Nanobody design review: small ribosomal subunit protein bS6

The target was small ribosomal subunit protein bS6 from Clostridia: MNKYELAMILSPVLDEEGRVEEVAKIQATLERFGAKIEKVDDWGKRKLAYEIKKVNEGFYSFTAFEAPADAPAEIESRMRIMENVLRYLIIRKEA

The starting nanobody, numbered sequentially along its chain like the target, was: QVQLQESGGGLVQAGGSLRLSCAASGRTSSVYIMGWFRQAPGKEREFVATVLIVFGLMVYADFVKGRFTLSRDNAKNMVYLQMNSLKPEDTAVYYCGARRGIRLERDPADYDYWGQGTQVTVSS

Predicted complex (target, then binder):
């Protein structure tokens, strides 16, 4: 088990209910691949320094988790095709 | 193994502008967040602004919003703070901080690397 952090930007067109549902779907995806979620922070809508997919803002969410070493690649393959995820980044925390 | 060097400080009259620069060198591939803090004499180091580098996601302290603007040059590993409409209460040593995590943080204790600081003095 390694420690990871996920940062993501969700589409600004989501309403509050849609945002909650999208975060829950992503958390379920993490858990499906063996992640233990340690912390979730929702920072709300934030302005972006540059345009992504023709929007200049989005919802920032942070998740700290532990998972098997092969989990990030599986999670990324699922997040890459999620329409409401504008951007994501998973990093491994150094031991 | 990350060095931060601030520059661009100086003496300026109230209402004036300064642009601070922070150059990161060393093992910068593991730095995801850079930010600016300031410390006036007799006060604790306080948050000014921070950016999650890969996303360009920026957060500002309430007291500086609208007057200060962060920007970044990824190719040069540089972060800038454009400070406009400066007031005497902005007088402080400004520090560049960096952290290896991707969670945006406002507490100086959560930052892993610091520069030596650059003095900003705003005269009335």
């Amino acid at each position: 088990m390694n420690k990871y952090e996920l940062a993501m930007i969700l589409s600004p067109v989501l309403d509050e209910e849609g945002r909650v549902e999208e975060v829950a779907k992503i958390q379920a995806t993490l858990e499906r691949f063996g992640a233990k979620i340690e912390k979730v922070d929702d920072w709300g809508k934030r302005k972006l320094a540059y345009e992504i997919k023709k929007v200049n803002e989005g919802f920032y969410s942070f998740t700290a988790f532990e998972a098997p070493a092969d989990a990030p690649a599986e999670i990324e393959s699922r997040m890459r095709i999620m329409e409401n995820v504008l951007r994501y980044l998973i990093i491994r925390k150094e031991a | 193994q990350v060095q931060l060097q601030e520059s661009g400080g100086g003496l300026v009259q109230a209402g004036g502008s300064l642009r601070l620069s922070c150059a990161a060198s060393g093992r910068t591939s593991s730095v995801y967040i850079m930010g600016w803090f300031r410390q006036a004499p007799g006060k604790e180091r306080e948050f000014v602004a921070t950016v999650l580098i890969v996303f360009g996601l920026m957060v500002y302290a309430d007291f500086v919003k609208g007057r200060f603007t962060l920007s970044r040059d990824n190719a040069k590993n540089m972060v800038y703070l454009q400070m406009n409409s400066l007031k005497p209460e902005d007088t402080a040593v400004y520090y560049c901080g960096a952290r290896r995590g991707i969670r945006l943080e406002r507490d100086p204790a959560d930052y892993d690397y610091w520069g030596q600081g650059t003095q900003v003095t705003v005269s009335s």

Every structure and binding outcome here was computed, and none was measured.

1. The first round made the binder edits V54→Y in CDR2 and L104→A in CDR3. V54 had rested against target L89 and formed backbone hydrogen bonds with target Y50 and R87, while L104 had touched target W43. The variant's predicted affinity sank below that of the starting design, which remained the running best. Y54 lay against target R87 and L89, hydrogen-bonding to R87, and A104 still reached W43, but binder F55 lost target M8, Y88 and L89. The bulky tyrosine may have displaced its neighbour, though the alanine could also have contributed.

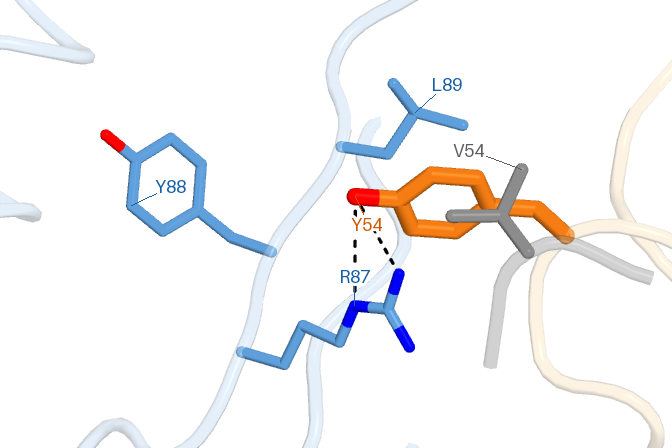
Binder V54→Y beside target R87, Y88 and L89, with the old side chain gray, the new one orange and target residues blue. Throughout, dashed lines are the polar contacts of just the one model drawn; the text follows the consensus of the predictions, so the two can differ.

2. This round paired F55→Y with L104→F. Binder F55 had sat among target A7, M8, I9, R87, Y88 and L89, and L104 against target W43. The pair hurt predicted binding badly and was dropped. Y55 hydrogen-bonded to the backbone of Y88 but lost A7 and M8, while F104 added target F62. A hydroxyl may have suited this largely nonpolar patch poorly, or the ring at 104 may have shifted the loops.

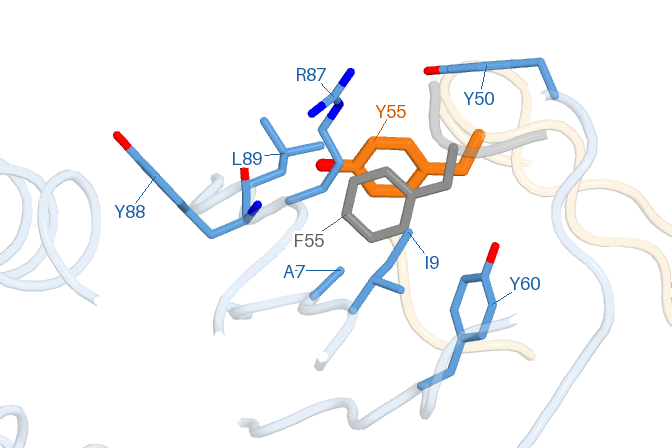
Binder F55→Y among target A7, I9, R87, Y88 and L89.

3. F55→L changed the same phenylalanine, and L57→H replaced a binder leucine that had leaned on target R46 and Y60. Compared with the running best, these edits produced far looser modelled binding. The variant could not be placed reliably on the target, so no contacts explained the loss. A more polar side chain at 57 was one possible cause.

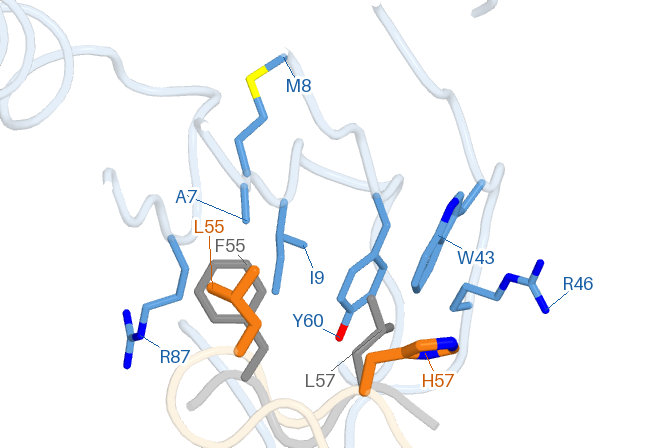
Binder F55→L and L57→H with target A7, I9, R46 and Y60.

4. Next came L57→I and G101→F. Binder L57 had touched target R46 and Y60, while G101 had only grazed target E5, I91 and K93. The variant's computed affinity fell below the running best. I57 kept its partners and added target I9, and F101 settled against E5 and K93. These added contacts did not explain the decline.

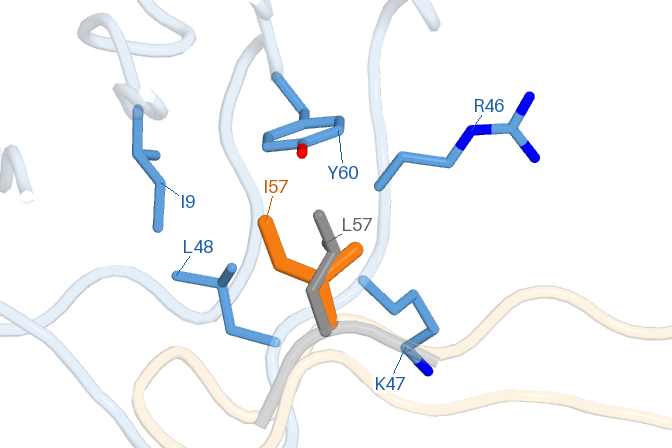
Binder L57→I near target I9, R46 and Y60.

5. G101→S replaced that lightly engaged glycine, and L104→I altered the binder's contact with target W43. The pair helped predicted binding and became the running best. S101 hydrogen-bonded to target E5, and I104 stayed on W43. Binder L52, F55 and L57 gained target F62, Y60 and W43 respectively, although the contacts with target A49 and a backbone bond from binder I102 to Y60 disappeared. A small hydroxyl donor plausibly suited the E5 carboxylate, but neither edit was tested alone.

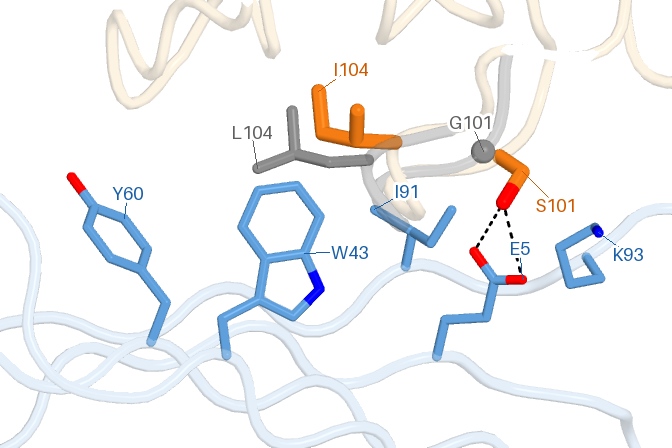
Binder G101→S and L104→I with target E5, W43 and K93.

6. This round combined F55→S with S101→M. Binder F55 had covered the patch around target A7, I9 and L89, and S101 had bonded to target E5. Relative to the running best, the edits produced much looser predicted binding. No dependable pose emerged. Serine probably left the nonpolar patch uncovered, and methionine had no hydroxyl to offer E5.

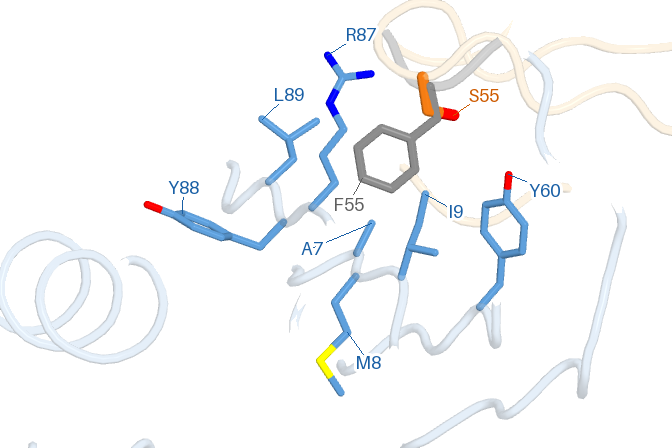
Binder F55→S, laid onto the earlier design's pose, with target A7, I9 and L89.

7. The edits were S101→P and I104→V, at binder positions that had bonded to target E5 and touched target W43 respectively. The variant's expected affinity dropped far below the running best. Its placement on the target was uncertain. Proline removes the hydroxyl and restricts the backbone, so it may have bent CDR3 out of its binding shape.

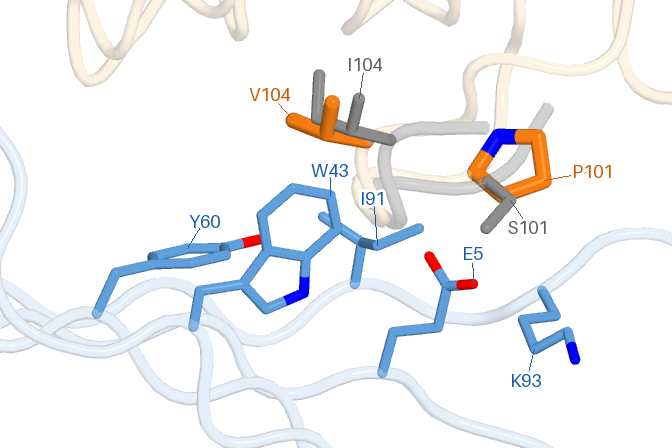
Binder S101→P and I104→V with target E5, W43 and I91.

8. V54→A was tried together with I104→V. Binder V54 had touched target L89 and made a backbone hydrogen bond with target R87, while I104 had rested on target W43. The edits helped modelled binding, and both entered the running best. A54 kept the R87 bond but gave up L89, and V104 stayed on W43. The contacts did not explain the gain, though smaller side chains may have eased the fit. Valine's acceptance here pointed to proline as the likelier problem in round 7.

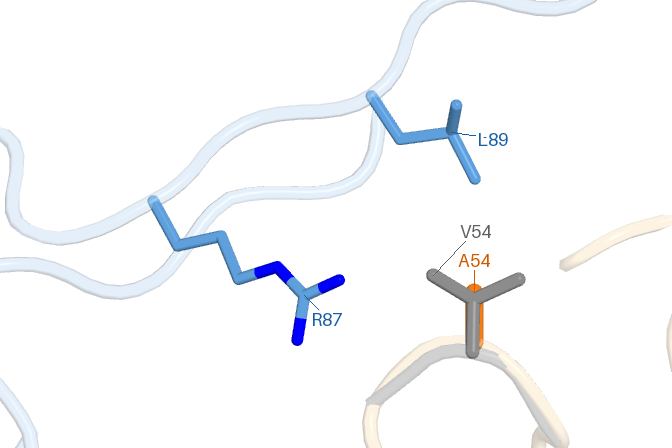
Binder V54→A beside target R87 and L89.

9. This round made F55→I and R100→H. Binder F55 had contacted target A7, M8, I9, Y60, R87, Y88 and L89, while R100 had just brushed target I91 and K93. The pair produced roughly equivalent predicted binding, leaving the running best unchanged. I55 retained A7, I9, R87 and L89, H100 formed a backbone hydrogen bond with K93, and binder I102 gained target Y60 and F62. A branched hydrophobe apparently could stand in for the ring, although gains elsewhere may have hidden a cost.

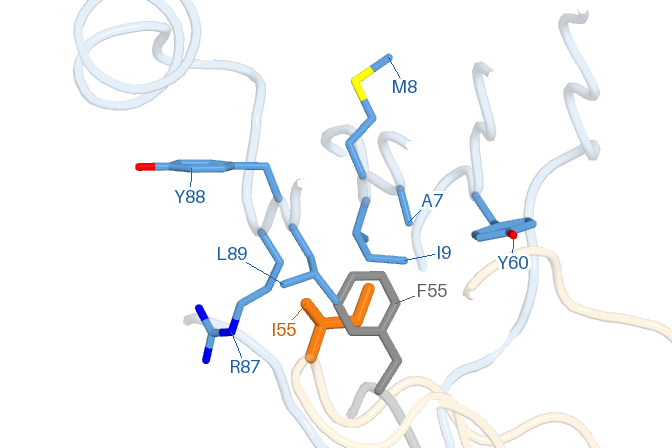
Binder F55→I among target A7, I9, R87 and L89.

10. Y32→N in CDR1 accompanied I102→V. Binder Y32 had lain against target I91, and I102 against target E5, L6, A7 and I91, with a backbone hydrogen bond to E5. The variant's predicted affinity sank below the running best. N32 still touched I91, and V102 lost only L6. Both replacements were smaller, so they probably buried less of the target's nonpolar strand surface.

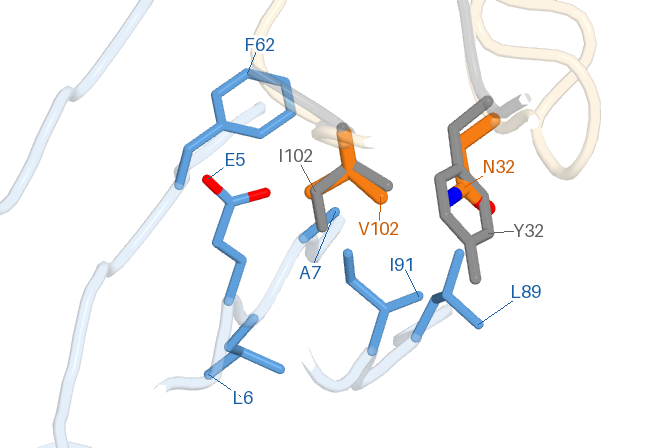
Binder I102→V and Y32→N with target E5, L6, A7 and I91.

11. Next were Y32→E and V104→I, where the binder had touched target I91 and W43 respectively. The pair hurt computed binding and was not kept. Both contacts survived, binder R100 gained a salt bridge with target E94, and binder I102 reached target F62. A carboxylate beside the nonpolar I91 may have cost more than these additions returned.

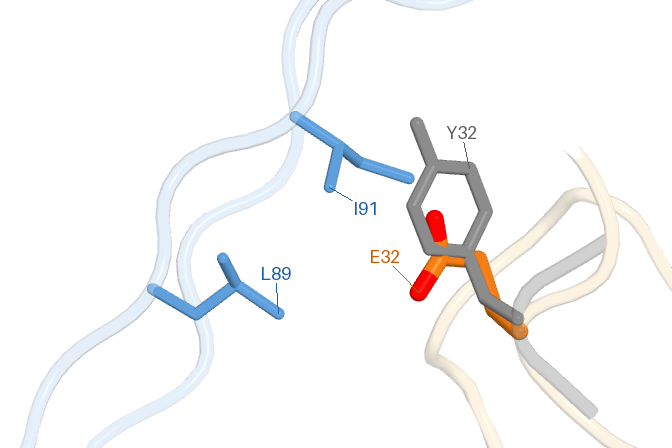
Binder Y32→E beside target L89 and I91.

12. This round joined Y32→S to R100→P. Binder Y32 had rested on target I91, and R100 had made only glancing contact with target I91 and K93. Against the running best, the edits produced far looser predicted binding. S32 and P100 each scarcely reached I91. Losing the ring's coverage and stiffening CDR3 were both plausible causes, consistent with the earlier edits at 32 and the proline at 101.

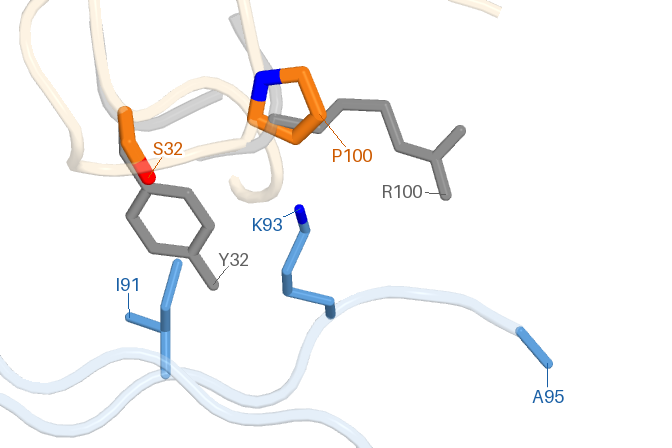
Binder R100→P and Y32→S with target I91, K93 and A95.

13. M58→T was paired with V104→I. Binder M58 had formed a backbone hydrogen bond with target R46, and V104 had touched target W43. The variant's modelled affinity stayed about level with the running best, and neither edit was retained. T58 had no lasting target contact, while I104 remained on W43. Unless opposing effects cancelled, position 58 mattered little and 104 accepted either branched residue.

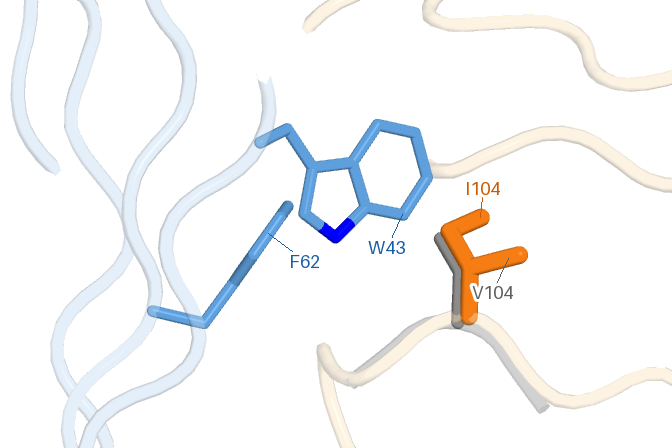
Binder V104→I beside target W43 and F62.

14. The edits were I102→L and E105→S. Binder I102 had contacted target E5, L6, A7 and I91, including its backbone bond to E5, while E105 had no steady partner. The pair helped predicted binding and became the running best. L102 exchanged L6 for target F62 and L89 and added a backbone hydrogen bond with target Y60, while S105 skimmed target W43. Backbone bonds from binder A54 to target Y50 and from binder G56 to target A49 returned. Leucine's shape may have seated both loops better, and removing a negative charge near target D41 may also have helped.

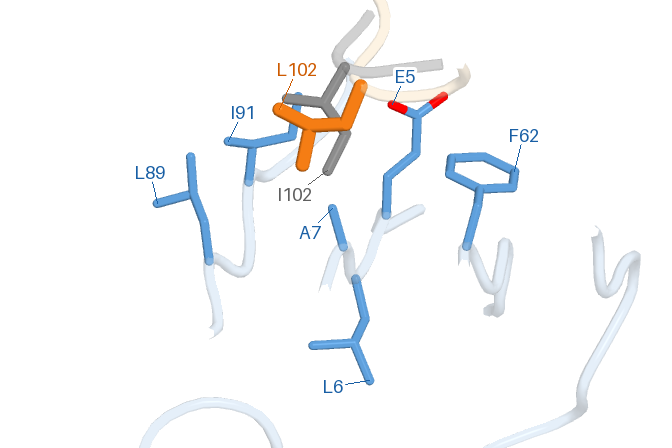
Binder I102→L among target E5, A7, F62, L89 and I91.

15. L52→W and L102→F put aromatic rings in place of binder leucines. L52 had touched target Y60, and L102 had lain among target E5, A7, F62, L89 and I91. Compared with the running best, they produced much looser computed binding. The old contacts persisted, with W52 adding target A7 and F102 adding target I90. The contacts therefore gave no explanation, though the rings may have crowded each other near A7.

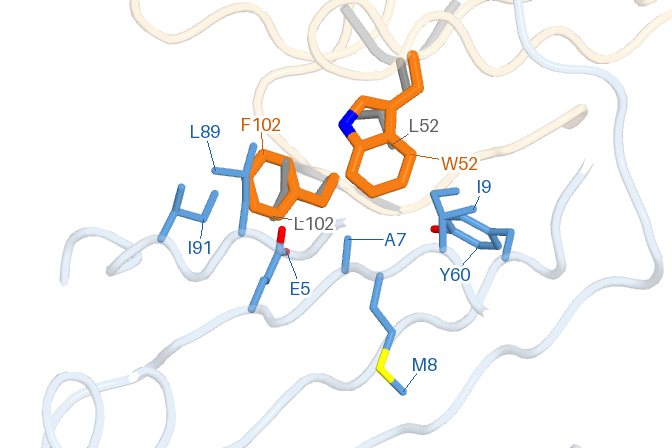
Binder L102→F and L52→W with target A7, Y60, L89 and I91.

16. This round made L57→N and R106→H. Binder L57 had rested against target R46, L48 and Y60, and R106 against target W43, close to the similarly charged R46. The variant's predicted affinity fell far below the running best. N57 hydrogen-bonded to Y60 and the backbone of target K47 but lost R46 and L48, and H106 held no stable contact. The backbone bonds to target A49 and Y50 also vanished. The new polar bonds apparently could not replace the lost packing.

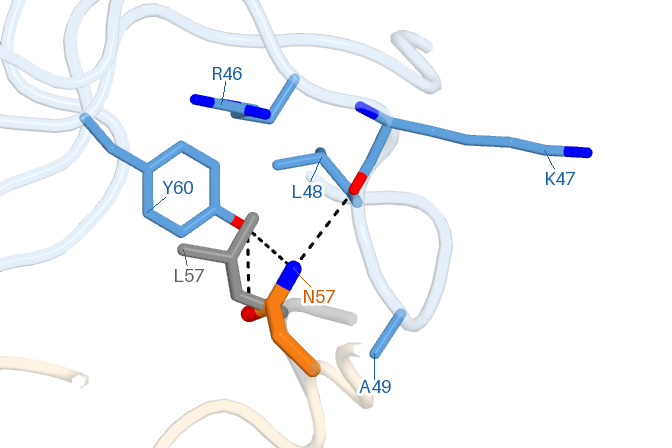
Binder L57→N near target R46, K47, L48 and Y60.

17. I53→L came with S105→R. Binder I53 had made no consistent target contact, and S105 had only brushed target W43. The pair hurt expected binding and was discarded. L53 likewise stayed off the target, R105 approached the positive charge of target K39, and the backbone bonds to target A49 and Y50 were lost. Charge repulsion was a reasonable suspect, although L53 may have reshaped CDR2.

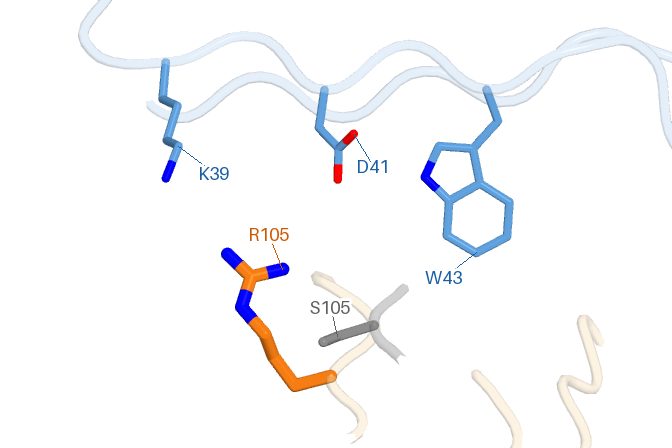
Binder S105→R near target K39, D41 and W43.

18. G56→E was combined with L102→H. Binder G56 had shared a backbone-to-backbone hydrogen bond with target A49, and L102 had filled the site lined by target A7, F62, L89 and I91. Relative to the running best, these edits produced far looser predicted binding. No trustworthy pose was obtained. Histidine may have been too polar for that site, and the CDR2 turn may have needed glycine's flexibility.

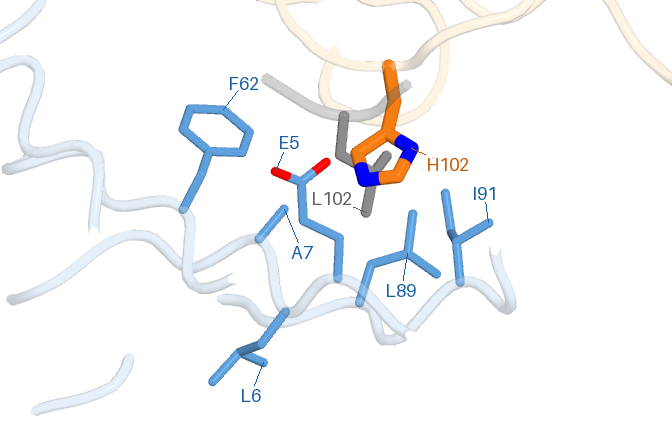
Binder L102→H among target A7, F62, L89 and I91.

19. This round made F55→R and R106→L. Binder F55 had occupied the patch around target A7, I9, R87 and L89, while R106 had leaned on target W43 near target R46. The pair severely hurt modelled binding, and the running best stood. The binder could not be positioned with confidence. Arginine at 55 probably put a charge onto nonpolar surface beside the positive R87, though the effect of L106 could not be separated.

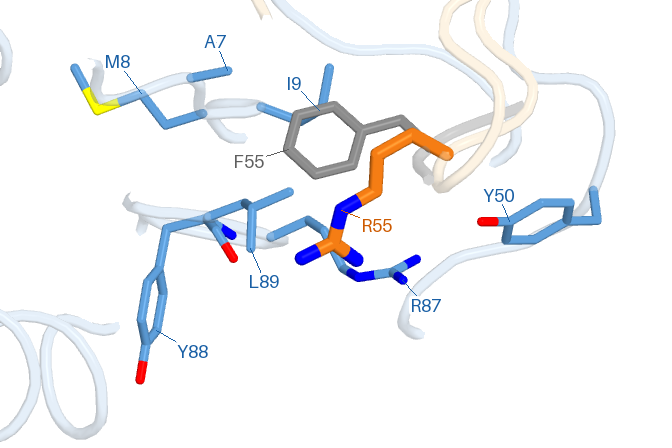
Binder F55→R, laid onto the earlier design's pose, with target A7, I9, R87 and L89.

The best design came from round 14 and carried V54→A, G101→S, I102→L, L104→V and E105→S. Its interface was modelled with confidence, and its predicted binding was far better than the starting design's.

Its sequence was: QVQLQESGGGLVQAGGSLRLSCAASGRTSSVYIMGWFRQAPGKEREFVATVLIAFGLMVYADFVKGRFTLSRDNAKNMVYLQMNSLKPEDTAVYYCGARRSLRVSRDPADYDYWGQGTQVTVSS

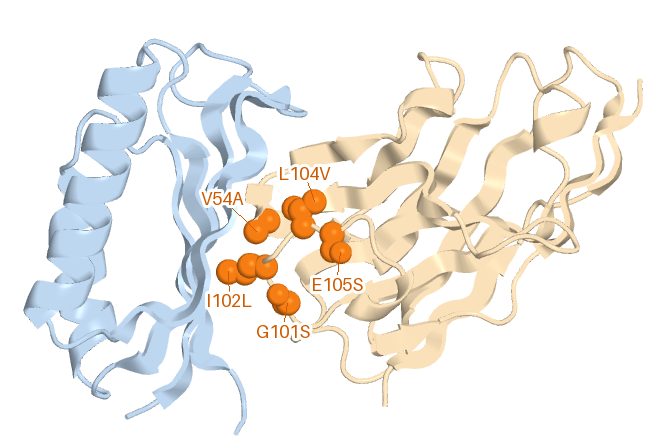
The whole final complex, with the target pale blue, the binder pale orange and side chains that differ from the start as orange spheres.

The predictions favored a binder that covered the target's strands with well-fitted hydrophobic side chains from CDR2 and CDR3, although paired edits left each preference an inference. Binder position 55 suited phenylalanine, or possibly isoleucine, over target A7, I9 and L89. Position 102 suited leucine among target A7, F62, L89 and I91. Leucine at 57 covered target R46, L48 and Y60, valine or isoleucine at 104 met target W43, and tyrosine at 32 covered target I91.

Around that core, the predictions favored small binder residues: A54 and G56 for backbone bonds with target R87, Y50 and A49, S101 for a hydrogen bond to target E5, and a neutral S105. Binder R103 formed a salt bridge with target D41 but was never edited. The models disfavored variants with polar or charged replacements at binder positions 32, 55, 57 or 102, proline at 100 or 101, arginine at 105, or loss of G56 or R106. They also disfavored those with new aromatic rings at 52, 54, 101, 102 or 104, even when the rings touched more of the target.